# Swapping side chains on a minibinder against UPF0235 protein COT77_02130

The binder covered a patch of strands and loops on UPF0235 protein COT77_02130, where isoleucines and histidines lay among charged and small polar side chains. It was a helical minibinder of 74 residues.

Target sequence: MKISISVKTNAKNSSIEQISKTHFKIHIKSPPAEGKANGEIIKILSKYLKIPKSRISIIHGTRSREKIVDAS

Starting binder: GLSDDERIDKYLEIVYEGYEKGLSKEEVVKILNKEDVFRRYKDEFIKALKEFIKYHHDPKIKKFFKEVVELVEQ

Predicted complex (target, then binder):
């Protein structure tokens, strides 16, 4: 399934909120320009959706706060 | 040099940041047209932006993205 996410970086605590059927808001502790941010997002989505990390990929917006993710 | 995917992400970032800064769709497209080789990646950029239009929840962002697509397609 494809979803969109809006990411807020530099949060005190990580969190995920489902906004609609196809959109999630994710807060992460990492700064915006860190390669680790995408790994943290995939980890958070994996736990929330109960899908292995290997099934989650960022399709668009790898460096953007607005991302399209494939979670199958 | 940037990879193809890195270039598409750069163009998407320009649109999103322009929206957040309150730029008009014309101002954003003007910035995009100044970017090196943007014309070569135009079709892939449009495909990517249409995915956000489809899956995003915020109607204001979706409307802005649609307007940018329309201008770039001209």
């Amino acid at each position: 399934m494809k979803i969109s996410i809006s990411v807020k970086t530099n949060a005190k605590n990580s969190s995920i909120e489902q906004i609609s059927k196809t959109h999630f808001k994710i807060h992460i502790k990492s700064p915006p320009a860190e390669g680790k941010a995408n790994g943290e997002i995939i980890k958070i989505l994996s736990k929330y959706l109960k899908i292995p990390k290997s099934r989650i990929s960022i399709i668009h917006g790898t460096r953007s706060r607005e991302k399209i993710v494939d979670a199958s | 040099g940037l990879s193809d995917d890195e270039r598409i992400d750069k163009y998407l970032e320009i649109v999103y940041e322009g929206y957040e800064k309150g730029l008009s769709k014309e101002e954003v497209v003007k910035i995009l047209n100044k970017e090196d080789v943007f014309r070569r990646y135009k079709d892939e950029f449009i495909k990517a932006l249409k995915e956000f239009i489809k899956y995003h929840h915020d109607p204001k962002i979706k409307k802005f993205f649609k307007e940018v697509v329309e201008l770039v397609e001209q």

Every structure and every effect on binding came from a computer model, and none was measured. A script chose the swaps, making each variant from the best design so far, called the working design. Swaps were carried forward only when a variant outranked it.

## Y55S + H56Y

With Y55S + H56Y, the modelled complex seemed more loosely bound. Binder Y55, on helix 3, had rested against target K2, T22 and I68, while H56, in the following binder loop, hydrogen-bonded to target S4 and E66. Serine probably gave up aromatic packing, but the variant could not be placed reliably.

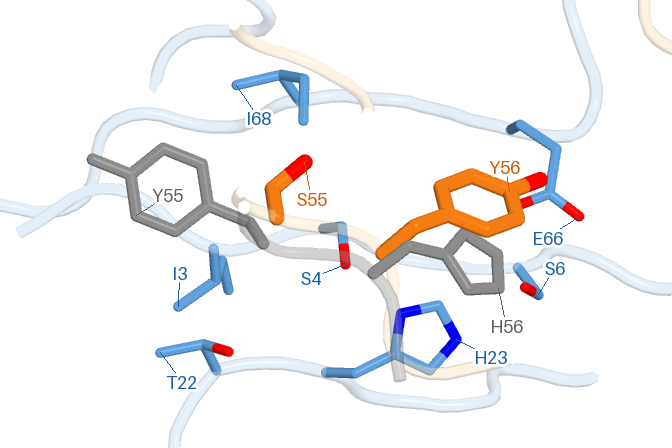
Y55S + H56Y laid onto the earlier pose, with old side chains gray, new ones orange and target residues, including T22, H23 and E66, blue. Throughout, dashed lines are the polar contacts of just the one model drawn; a bond that most other predictions lack is treated as absent in the text.

## E6Y + D9H

Predicted affinity after E6Y + D9H fell sharply. On binder helix 1, E6 had only grazed target R63, whereas D9 hydrogen-bonded to the backbone of target G61 and T62. A small carboxylate suits backbone amides, so its loss was the likelier cause, though the new pose was uncertain.

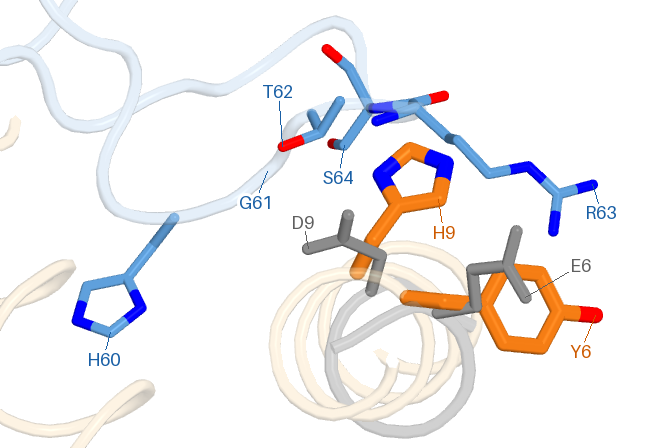
E6Y + D9H overlaid on the earlier pose, beside target G61, T62 and R63.

## Y16H + E51I + Y55I

According to the model, Y16H + E51I + Y55I likely diminished binding. Binder Y16 had lain against target R65 and E66, and binder E51 had formed a salt bridge with target K2. No dependable pose emerged, but isoleucine could replace neither that charge nor the binder's Y55 ring.

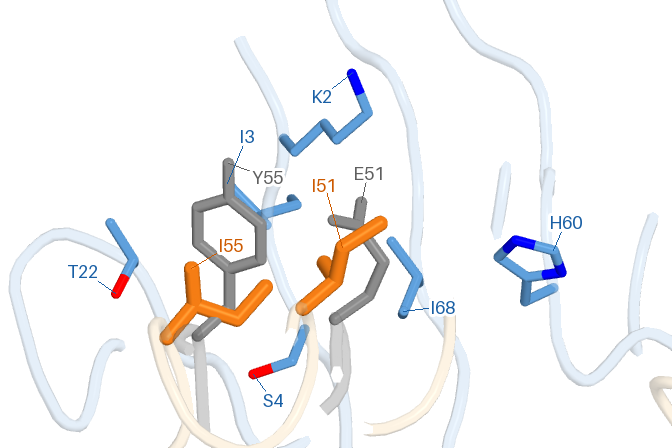
E51I + Y55I near target K2, T22 and I68.

## D9E + E13T + F52L

With D9E + E13T + F52L, the predicted complex looked looser. Binder F52 had contacted target H60, E66, K67 and I68, while binder E13 merely brushed target R63. The new geometry was unresolved: leucine may have covered less surface, or glutamate overshot the loop that binder D9 held.

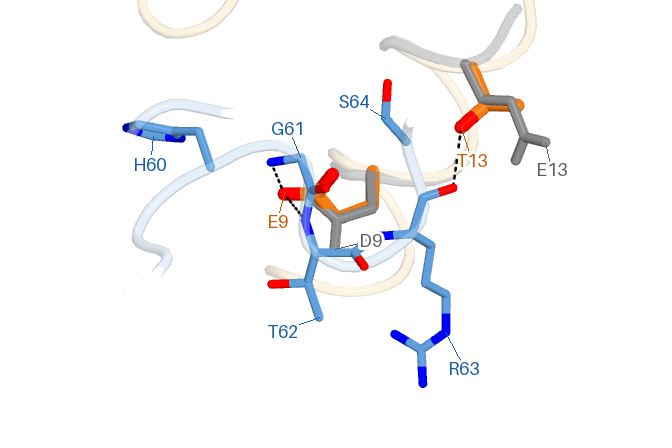
D9E + E13T along target residues H60 to S64.

## L12Y + Y16H + A48Q + Y55W

Computed affinity after L12Y + Y16H + A48Q + Y55W was reduced. Binder L12 and A48 had sat near target H60, and both grew, as did binder Y55. Crowding was plausible, but four swaps and a doubtful pose left the cause open.

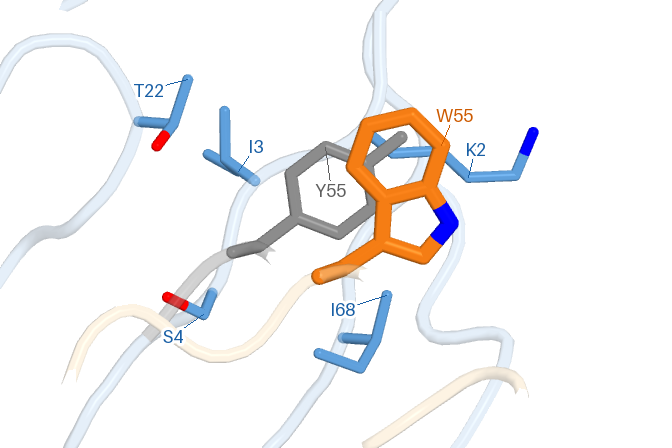
Y55W beside target K2, T22 and I68.

## L12R + F52S + Y55R

The model suggested that L12R + F52S + Y55R greatly weakened binding. Both binder rings that had covered target I68 were gone, and arginine at binder position 55 might have repelled target K2. The model found no convincing placement.

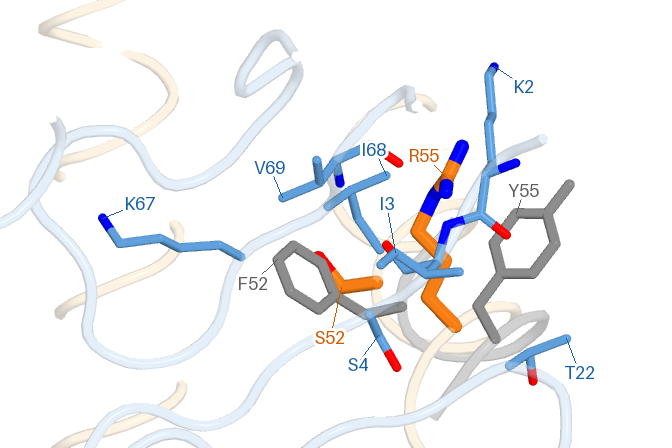
F52S + Y55R superimposed on the earlier pose, near target K2, K67 and I68.

## E51D + H56G

With E51D + H56G, the modelled complex seemed more tightly bound, and this variant became the working design. The shorter binder D51 kept the salt bridge to target K2 and the contact with target I68, but left target H60. Binder G56 lost the hydrogen bonds to target S4 and E66. Contacts were mainly lost, so they did not explain the gain.

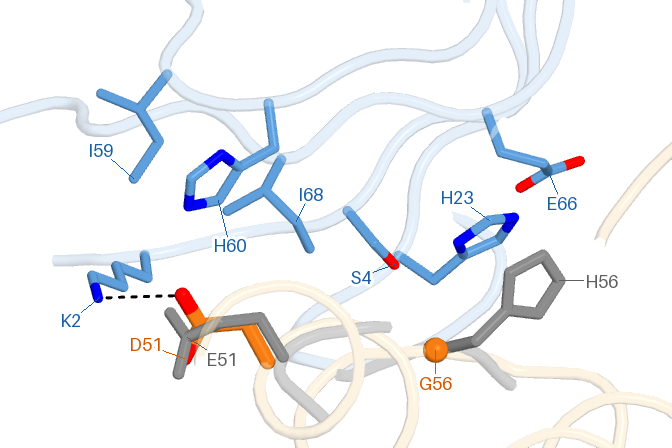
E51D + H56G with target K2, H23, E66 and I68.

## E20D + G56H

Predicted affinity after E20D + G56H dropped. The restored binder histidine again reached target H23 and E66, but the shortened acid on helix 1 lost its salt bridge to target R65. Binder Y55 also lost its backbone hydrogen bond to target S4. These losses may have outweighed the gains.

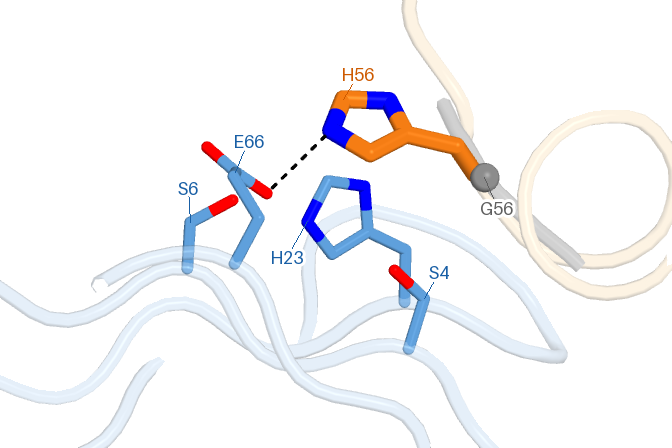
G56H among target S4, S6, H23 and E66.

## L12I + E13L + E20Q + H57F

By the model's account, L12I + E13L + E20Q + H57F likely weakened binding severely. Binder E13 had hydrogen-bonded to the backbone of target R63, binder E20 had paired with target R65, and binder H57 had leaned on target I19 and H23. Removing both acids may have released the target loop, although the pose was unreliable.

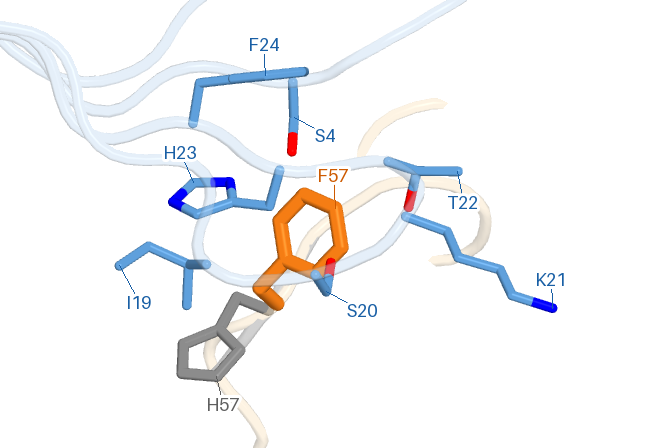
H57F laid onto the earlier pose, near target I19, S20 and H23.

## L12I + E20D + G56L

With L12I + E20D + G56L, the predicted complex looked far looser. Binder L12 had touched target H60, and binder E20 had reached target R65. With no trustworthy new pose, poorer packing, the shorter acid and leucine's bulk in the binder loop all remained possible causes.

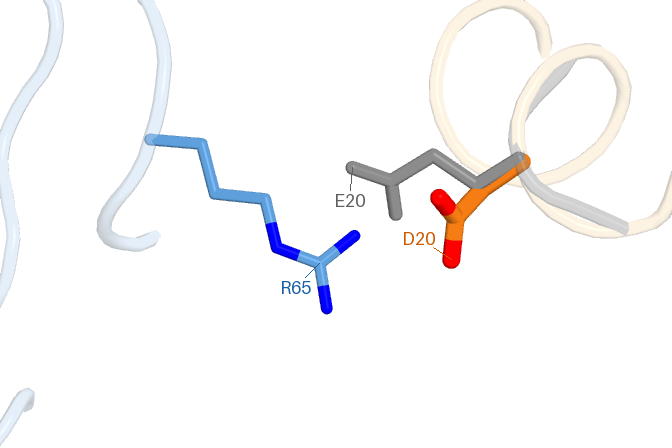
E20D overlaid on the earlier pose, opposite target R65.

## Y16L + E20D + G56H

Computed affinity after Y16L + E20D + G56H improved, and all three swaps entered the working design. Binder L16 kept tyrosine's contact with target E66 but left target T62. Binder D20 held the salt bridge to target R65, and binder H56 hydrogen-bonded to target E66.

E20D + G56H alone had set the same parent back, so Y16L made the difference in this setting. Perhaps the smaller leucine let the short aspartate approach its partner.

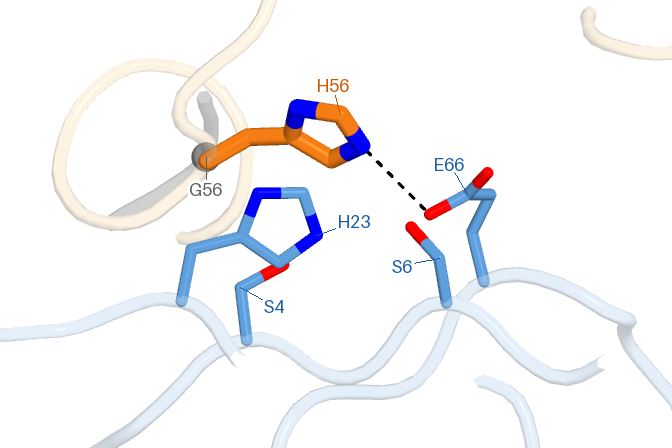
G56H facing target H23 and E66.

## A48L + F52Q

From what the model said, A48L + F52Q likely diminished binding greatly. Binder L48 still met target H60. Binder Q52 gained a hydrogen bond to the backbone of target E66, but of the ring's packing against target E66, K67 and I68, only the last survived. A polar bond was probably poor compensation for a broad nonpolar face.

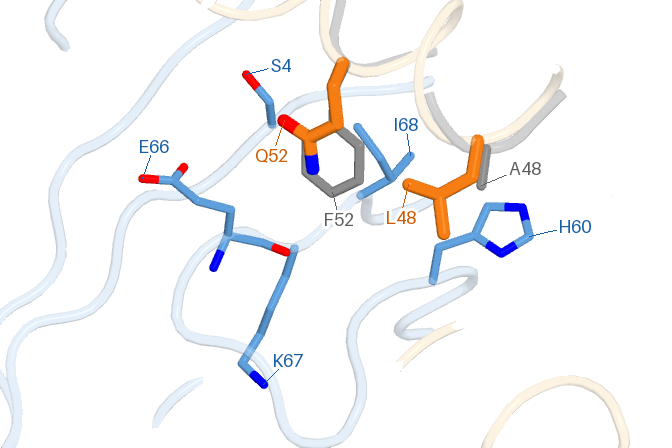
A48L + F52Q against target H60, E66, K67 and I68.

## L12P + A48Q

With L12P + A48Q, the modelled complex seemed much more loosely bound. Both binder positions had bordered target H60, and their new contacts were uncertain. Proline lacks the amide hydrogen a helix needs and may have distorted helix 1, while glutamine may have crowded the target histidine.

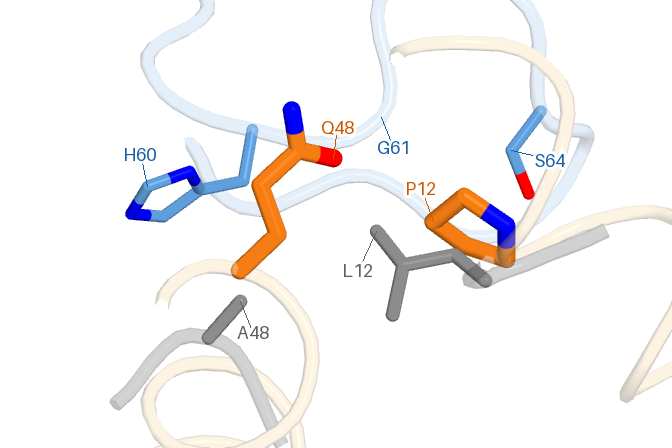
L12P + A48Q near target H60, G61 and S64.

## E13W + I61Q

Predicted affinity after E13W + I61Q fell steeply. Binder E13 had skimmed target R63 and S64, and binder I61, on helix 4, had just reached target E66. Those slight contacts explained little, and no firm pose emerged. Tryptophan's bulk or glutamine's polarity might have disturbed the fit.

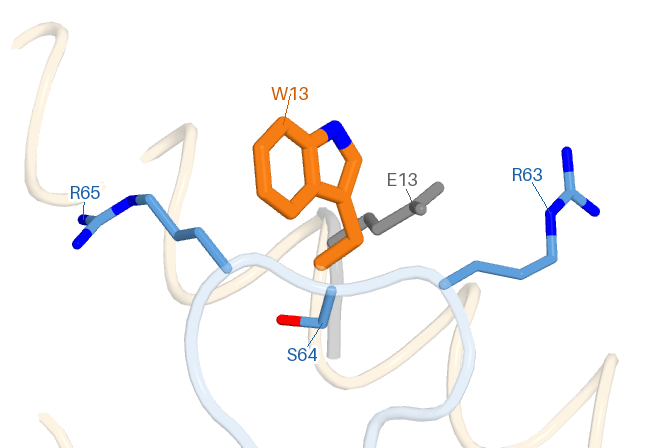
E13W superimposed on the earlier pose, beside target R63, S64 and R65.

## D20E + A48I + F52M

The model indicated that D20E + A48I + F52M strongly diminished binding. All three binder positions kept their partners, although binder D9 stopped packing against target T62, binder D51 left target H60, and binder H57 lost a backbone hydrogen bond to target H23. Differently shaped side chains may have shifted the whole fit.

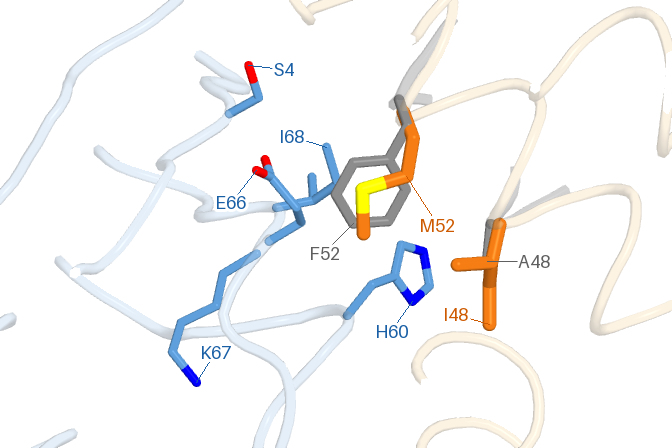
A48I + F52M beside target H60, E66, K67 and I68.

## F52Y + Y55F

With F52Y + Y55F, the predicted complex appeared looser. Binder Y52 added contact with target H60 and a hydrogen bond to the backbone of target E66, while binder F55 lost touch with target I68. Burying a new hydroxyl may have cost more than it returned, but neither swap was tested alone.

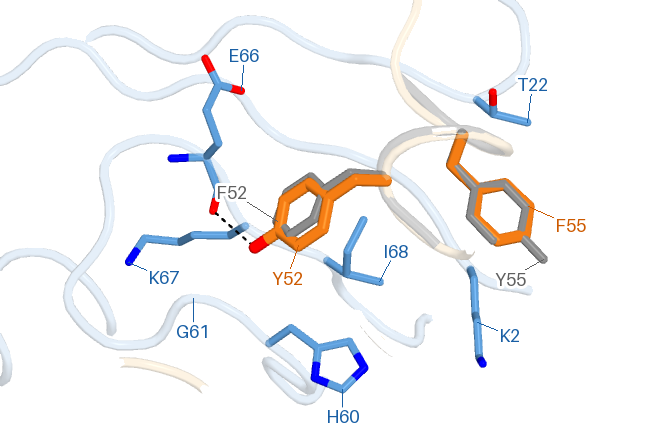
F52Y + Y55F with target K2, T22, H60, E66 and I68.

## L16E + F52I

Computed affinity after L16E + F52I was greatly reduced. Both binder residues had lain against target E66. The new placement was unclear, but glutamate could have repelled that acid, and branched isoleucine was probably a poor substitute for a flat ring.

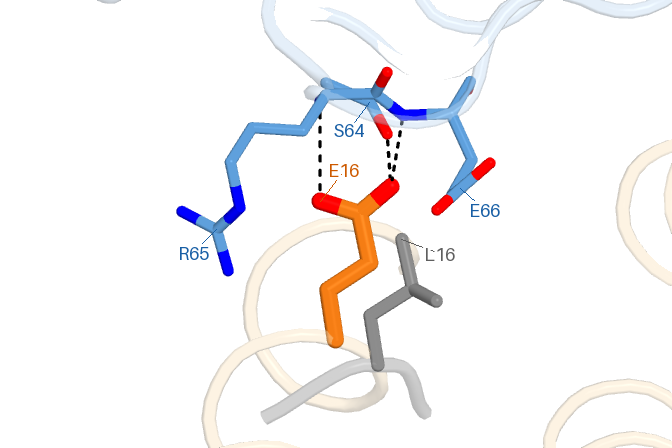
L16E near target S64, R65 and E66.

## D5E + I61L

According to the model, D5E + I61L likely enhanced binding, and both swaps joined the working design. Binder position 5 made no lasting target contact before or after. Binder L61 settled against target E66, which isoleucine had scarcely reached, making it the likelier, though unproven, contributor.

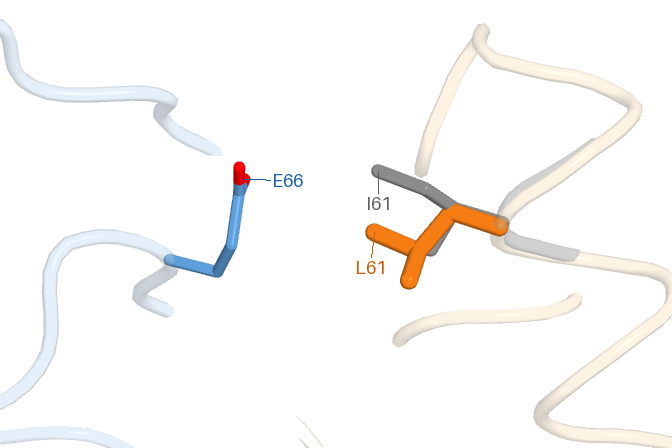
I61L next to target E66.

## R7Y + V37N + F65Y + K66R

With R7Y + V37N + F65Y + K66R, the modelled complex seemed more tightly bound, and the swaps were kept. None of these binder positions, in helix 1, a loop and helix 4, touched the target consistently before or after. Elsewhere, binder E5 and E13 gained hydrogen bonds to target H60 and S64 respectively, and binder L12 closed against target H60. The benefit was presumably indirect, perhaps through a shift of helix 1.

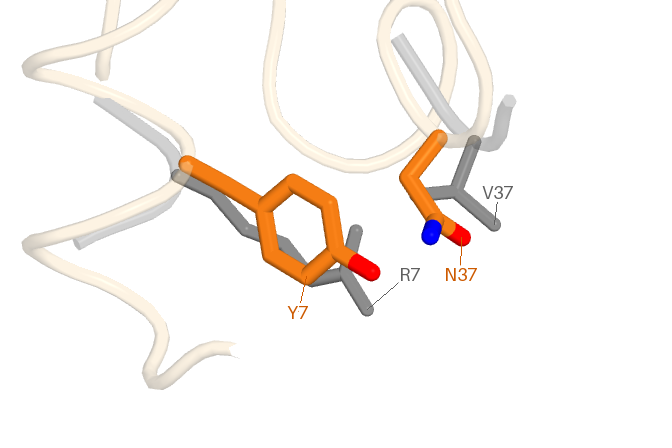
R7Y + V37N, with no target residue close enough to draw.

## The resulting design and the target's preferences

That last variant was the best overall, with predicted binding far better than at the start. It carried D5E + R7Y + Y16L + E20D + V37N + E51D + I61L + F65Y + K66R.

Final binder: GLSDEEYIDKYLEIVLEGYDKGLSKEEVVKILNKEDNFRRYKDEFIKALKDFIKYHHDPKLKKFYREVVELVEQ

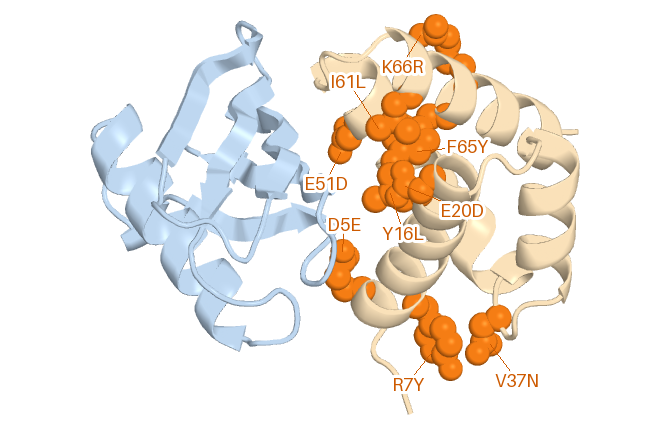
The final complex, with the target pale blue, the binder pale orange and side chains that differ from the start as orange spheres.

The predictions favored an aromatic center on binder helix 3: F52 across target H60, E66, K67 and I68, and Y55 against target K2 and T22. Every variant that altered either fared worse, as did every one that enlarged binder A48, though always alongside other swaps.

Around that center, they favored binder acids: D9 at the backbone of target G61 and T62, D20 at target R65 and D51 at target K2, with binder E5 and E13 adding hydrogen bonds. Leucines suited binder positions 12, 16 and 61, beside target H60 and E66. Binder histidines 56 and 57 covered target H23, although glycine at 56 also appeared in an improved variant.

The predictions argued against replacing the central rings, crowding target H60, removing the acids facing the target loop, putting proline in helix 1, or placing an acid at binder position 16, next to target E66.